The target is an amino acid transporter from a Phycisphaerae bacterium.

Target sequence: MDFSDFQPALFAATVMNAFEPPWCIAGGWAIDLWLGRLTRNHADVEVAIFREDQITLRDFLHDWTFRAIAADGTPRVLRDRQLLMLPVHELQARNRQGREIEFLLNECDTVDWIYRRDARIRWPRDAWTVRGAFGVPVLVPHLVLLYKSKSPRPQDELDFRTAVPELAPELRRWLAEALRLANVHHPWLQQLI

Starting nanobody, numbered sequentially along the chain: EVQLQESGGGLVQAGGSLRLSCAASGSNITILFAGWYRQAPGKQREVVAVIIGETLDYYVDSVKGRFTISRDNAKNTVYLQMNSLKPEDTAVYYCNVFLLGRGLRSEWGKGTLVTVSS

The two are predicted to dock like this:
């Protein structure tokens, strides 16, 4: 396993190491860090934080330029100290050297991580991450796959096929129950049971 | 267990230079990449410089051109050369490293104090 293969995620993790609130690598990089190998090419590094910490994040990365990603995918310039509310959940951050991190605003209450698309789907807040390769905190794989399940692109289907065999049976069951709440006919269900 | 020791801080006049060291000790150590961080009183700890592999480095804008991060794998040591110091560089400086097979340490050390007088 060559650390240079993970350079974009390792850069983001090193930057975020000084960020005091909870954070983790998310998306496809989280799957590969969890598996300890590259399974495909990845474009952007995604980092998850809780929505309540968005201002702390912008103060922390005060040298970076932030844009909110509107529902249509278009970046929009933020007003000073503007609070982002649902349905907006993505921030694009770019430094002057051209490095970019996509921040994903996750929902929670005092005890649970809460799925933004269906608040009945919850996971313990203090267990929403696991340590991946190089000790990098990553969003637990069953939550990564839950996000990817909405309208899976080809790379999301690959991530699912690669990750599911490595998931513990209880986590496969958890993911199946979560998917059934949204769609009892979800195509991934046959591979989770 | 891997131990990190920051050193090289001190009192220096504006325009001066200091070289900080971060020595990693323990068994089976290989440093993959490293970061230097600083924390001024009442402020959040911030990243100052990052080195990844042999050729990639990053600096926060306020220190770019003045600070240089480097490492010596034979000595398991990471350095921060700080030139043209300004009073706003006054802070406690910390390092952290990603180690092969060990990952990023979750605990911060005591750091090394840099005080830049005007």

All structures and outcomes here were computed, and none has been tested in the laboratory.

The first round, G53I+F98W, was predicted to destabilize the complex. The binder's Gly53 (CDR2) had grazed target Phe3, while its Phe98 (CDR3) lay loosely against Ala13, Thr14 and Val136. With both enlarged, no reliable binding pose emerged. Crowding was plausible, but neither edit could be singled out.

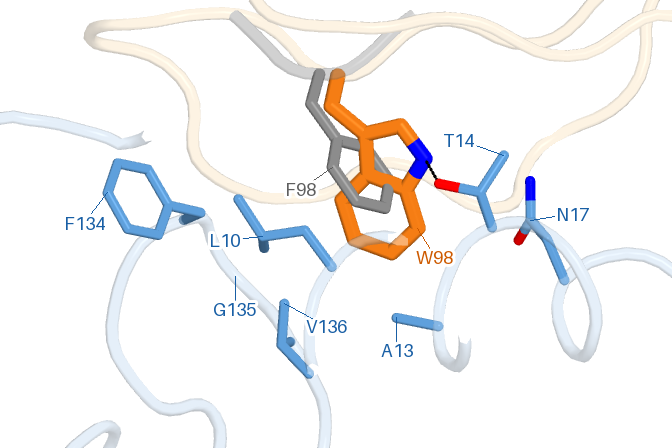
F98W near target Leu10, Ala13, Thr14 and Val136, with the old side chain gray, the new one orange and target residues blue. Dashes in these pictures mark polar contacts in a single prediction; the text follows the consensus of the predictions, so the two can differ.

D57N+Y58N, in CDR2, scored below the current lead, still the starting design. Binder Asp57 had made no lasting contact, but Tyr58 had rested against target Phe11 and Gln97. The variant could not be placed with confidence, perhaps because a small neutral amide did not replace that ring's packing.

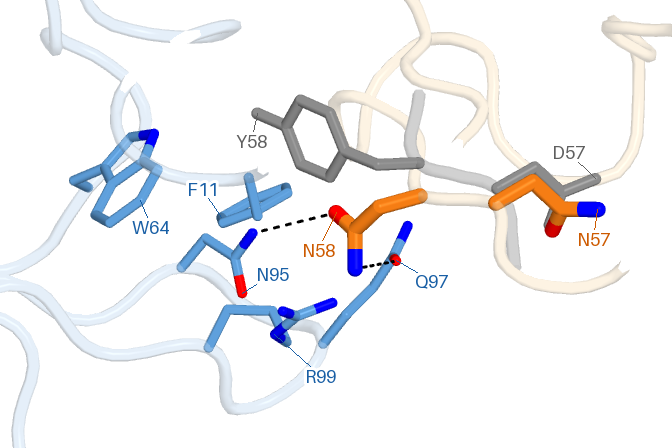
D57N+Y58N near target Phe11, Asn95, Gln97 and Arg99.

Y58F alone was less likely to bind, by the model. It kept the ring that had met target Phe11 and Gln97, yet the pose became uncertain. The missing hydroxyl suggested that polarity mattered here, although Tyr58 had shown no hydrogen bond to the target.

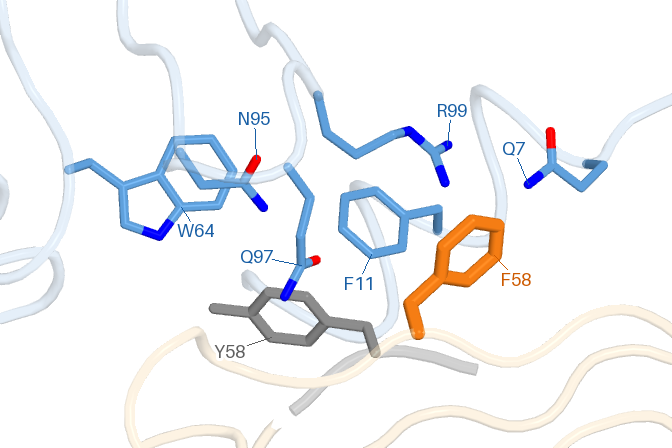
Y58F near target Phe11, Asn95, Gln97 and Arg99.

For F33M+Y58S, the predicted effect was negative. The binder gave up the CDR1 ring that had leaned on target Leu10, along with the ring at 58. No dependable pose remained to show which mattered more.

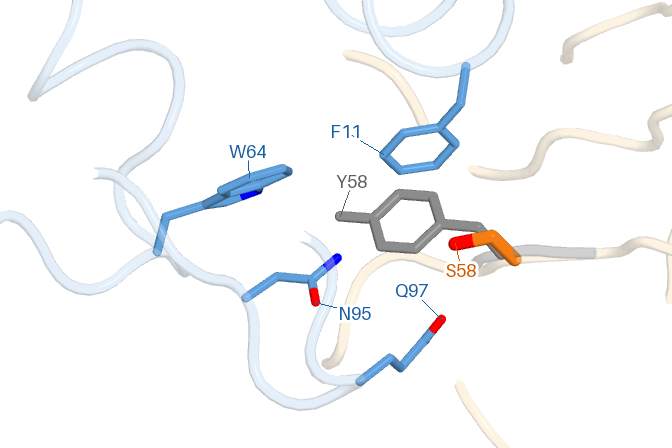
Y58S, laid onto the earlier design's pose, near target Phe11, Asn95 and Gln97.

L32V+L104V scored level with the current lead and was not kept. In CDR1, the shorter Val32 still reached target Phe3 but no longer Phe134, and in CDR3, Val104 lacked the backbone hydrogen bond Leu104 had made to Phe134. Binder Asn96 also took over from Tyr37 in hydrogen bonding to target Asn17. These Phe134 contacts therefore appeared dispensable.

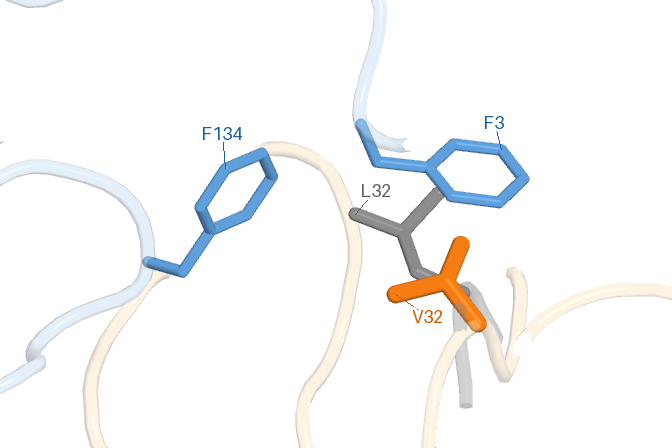
L32V near target Phe3 and Phe134.

V50N brought a predicted loss. The binder's Val50, in CDR2, had sat against Thr14 on a target helix, and the asparagine variant found no convincing pose. Burying an amide without hydrogen-bond partners probably cost more than burying valine's methyl groups.

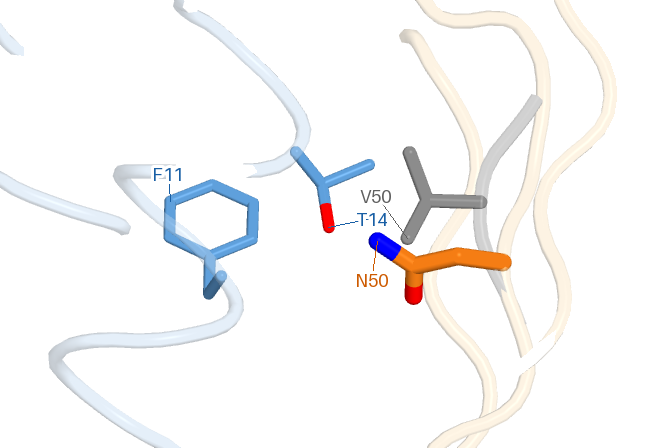
V50N near target Phe11 and Thr14.

With D57G+Y58L, the binder was less likely to bind, by the model, and its placement was unreliable. Leucine offered only hydrocarbon where Tyr58 had met target Phe11 and Gln97, and glycine may have loosened CDR2.

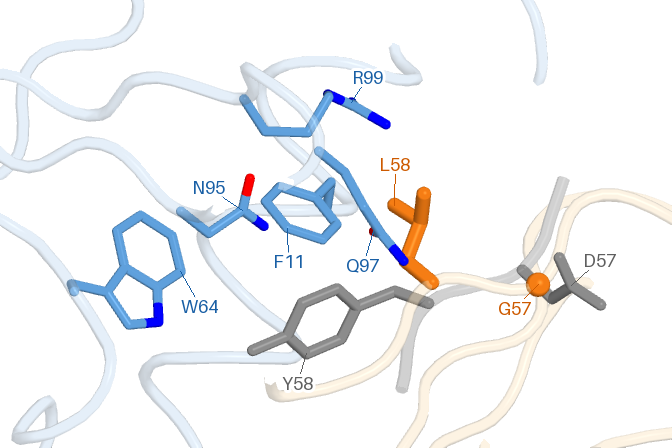
D57G+Y58L near target Phe11, Asn95, Gln97 and Arg99.

Y58D produced a large predicted gain and became the current lead. Like tyrosine, Asp58 lay against target Phe11 and Gln97, but it added a hydrogen bond to Asn95 and a salt bridge to Arg99, both on target strands. Binder Val50 now reached Phe11, Leu56 met Arg99, and the Asp61 backbone bonded to Asp63, while Tyr37 let go of Asn17. A negative charge beside Arg99 was probably what the neutral replacements had lacked.

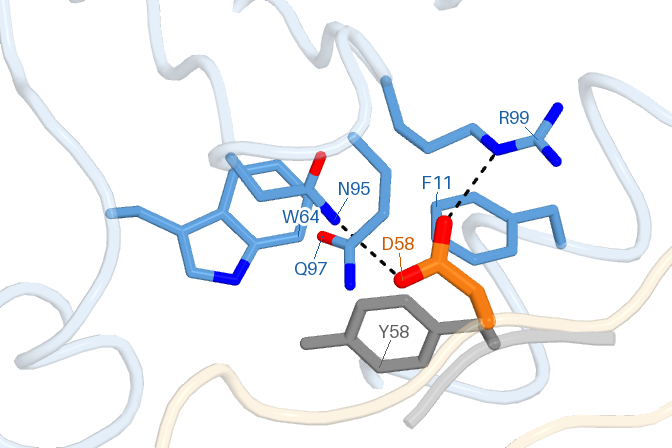
Y58D near target Phe11, Asn95, Gln97 and Arg99.

F33A+I52L was predicted to stabilize the complex further, and both edits were carried forward. Binder Phe33 had by then covered target Leu10 and Phe134, whereas Ala33 touched Phe3. In CDR2, Leu52 retained isoleucine's contacts with Phe3, Leu10 and Phe11, but both it and Leu56 lost Gln7. Binder Phe98 now packed against Leu10, possibly using space the Phe33 ring had vacated, though neither edit was tested alone.

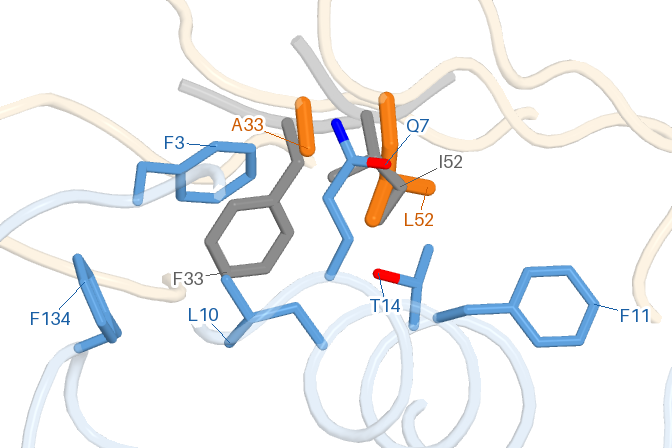
F33A+I52L near target Phe3, Gln7, Leu10, Phe11 and Phe134.

Y59H+N96M scored far below the current lead. The CDR2 backbone at Tyr59 had hydrogen bonded to target Gln97, and His59 held no stable contact. Met96 in CDR3 only brushed target Asn17, as asparagine had. Binder Gln44 and Glu46 also lost hydrogen bonds to target Thr56 and His62, suggesting a broader shift that could not be assigned to either edit.

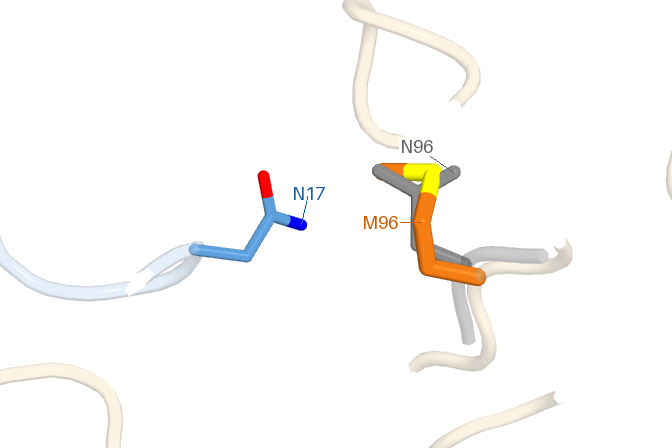
N96M beside target Asn17.

The predicted effect of D58E was negative. Glu58 preserved the salt bridge to target Arg99 and the packing on Phe11 and Gln97, but not aspartate's hydrogen bonds to Asn95 and Gln97. The backbone bond from binder Asp57 to Arg99 disappeared too. Charge alone seemed insufficient, with the extra methylene probably moving the carboxylate out of register.

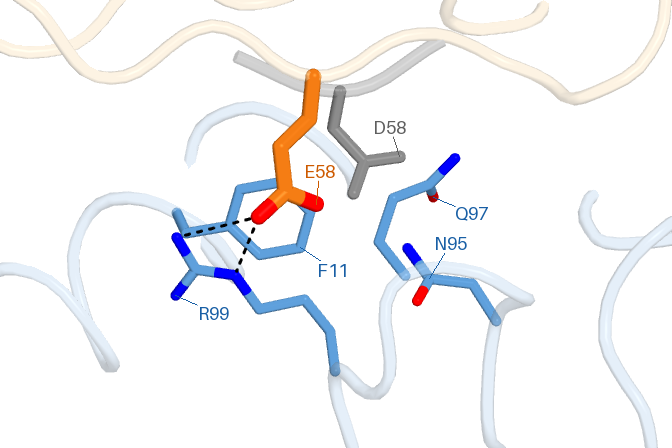
D58E near target Phe11, Asn95, Gln97 and Arg99.

G53S+D57T was more likely to bind, by the model, and became the current lead. Ser53 only skimmed target Gln7, and Thr57 kept the backbone bond to Arg99. Binder Leu32, Tyr37 and Leu52 picked up Leu10, Asn17 and Gln7 respectively, while Ala33 and Leu52 left Phe3. The edited residues' own contacts did not explain the gain; a steadier CDR2 was one possibility.

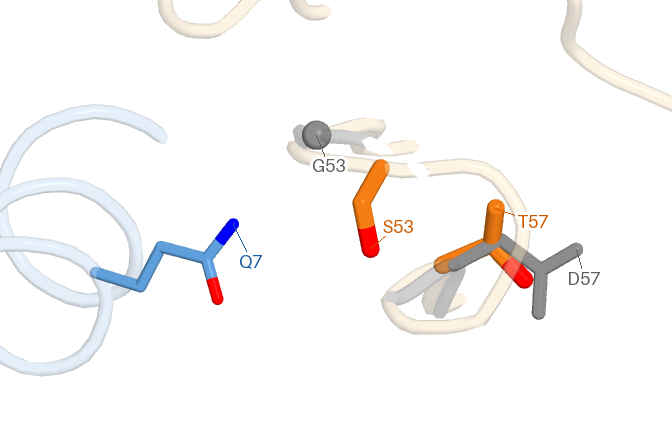
G53S+D57T, shown with target Gln7.

G35L was predicted to destabilize the complex severely. Binder Gly35, at the end of CDR1, had lain just within reach of target Thr14, and with leucine there no credible pose was found. There was probably no room for a bulky side chain against the helix.

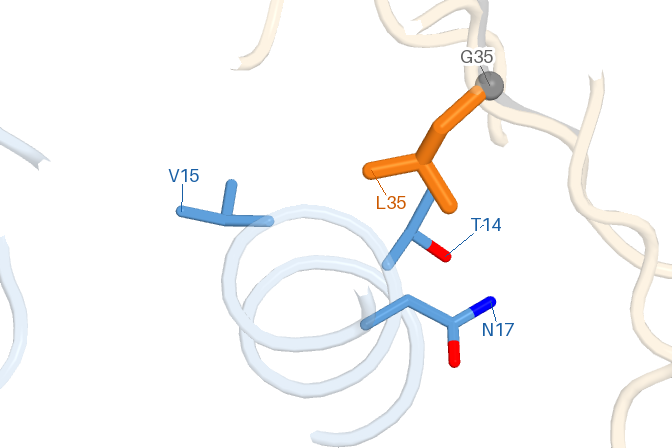
G35L, laid onto the earlier design's pose, near target Thr14, Val15 and Asn17.

Y59M+F98W gave a large predicted loss. Met59 maintained the backbone bond to target Gln97. Phe98 had nestled among target Leu10, Ala13, Thr14, Asn17 and Val136; tryptophan left Asn17, reached Phe3 and Phe134, and hydrogen bonded to Thr14. However, binder Leu56 and Thr57 both lost hold of Arg99. The larger ring may have displaced the binder, but the loss of Tyr59 could equally have been responsible.

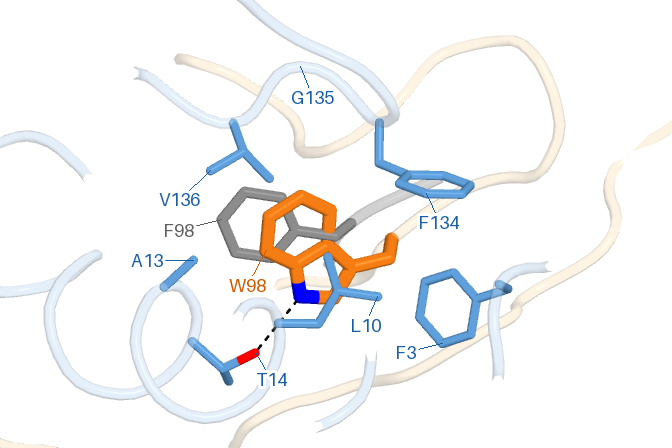
F98W near target Phe3, Leu10, Ala13, Thr14, Phe134 and Val136.

R102G made no appreciable predicted difference and was not adopted. In CDR3, Arg102 had only grazed target Trp34, Leu35 and Gly36, and glycine was similarly loose near Gly132, Phe134 and Gly135. This position seemed peripheral.

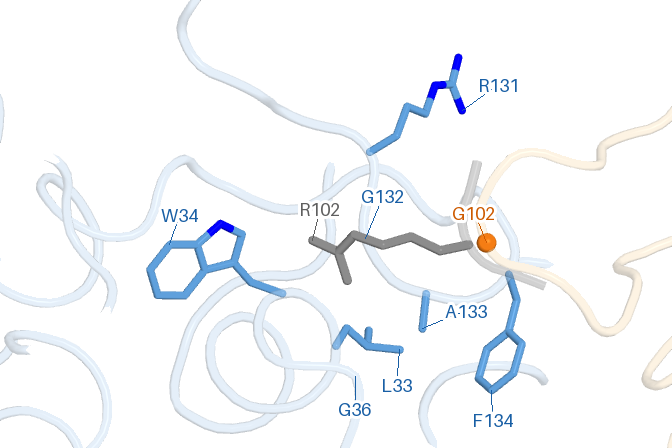
R102G near target Trp34, Gly36, Gly132 and Phe134.

The best design carried F33A+I52L+G53S+D57T+Y58D. It scored far above the start, with a confidently predicted interface.

Final sequence: EVQLQESGGGLVQAGGSLRLSCAASGSNITILAAGWYRQAPGKQREVVAVILSETLTDYVDSVKGRFTISRDNAKNTVYLQMNSLKPEDTAVYYCNVFLLGRGLRSEWGKGTLVTVSS

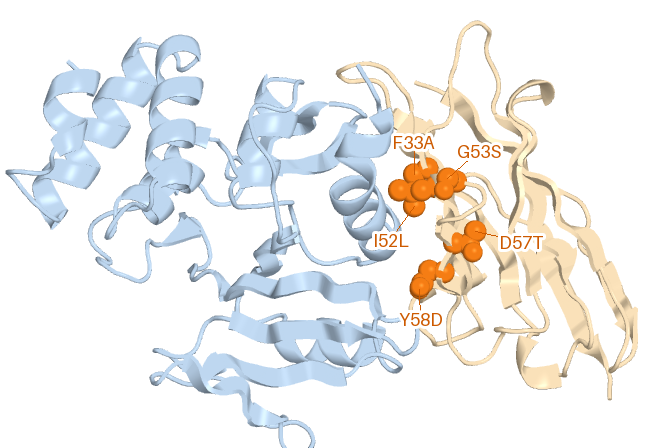
The final complex, with the target pale blue, the binder pale orange and the side chains changed from the start as orange spheres.

Overall, the predictions favored a short acidic side chain at binder position 58, where aspartate paired with target Arg99 and Asn95 and outscored both tyrosine and glutamate. Around it, the backbones of binder Thr57 and Tyr59 bonded to Arg99 and Gln97, and Asp61 formed a salt bridge with target Arg96. The target helix from Gln7 to Asn17 was best covered by nonpolar side chains at binder Leu32, Val50, Leu52 and Phe98, with Ala33 and Gly35 leaving room. Framework Tyr37 bonded to the target's Thr14 backbone and, with Trp108, packed against Asn17 and Ala18.

The predictions disfavored an amide at binder position 50, bulk at 35 and the neutral replacements tried at 58. Tryptophan at 98 and replacements of Tyr59 also fared poorly, though only ever alongside another edit, while binder positions 32, 102 and 104 tolerated the changes tried.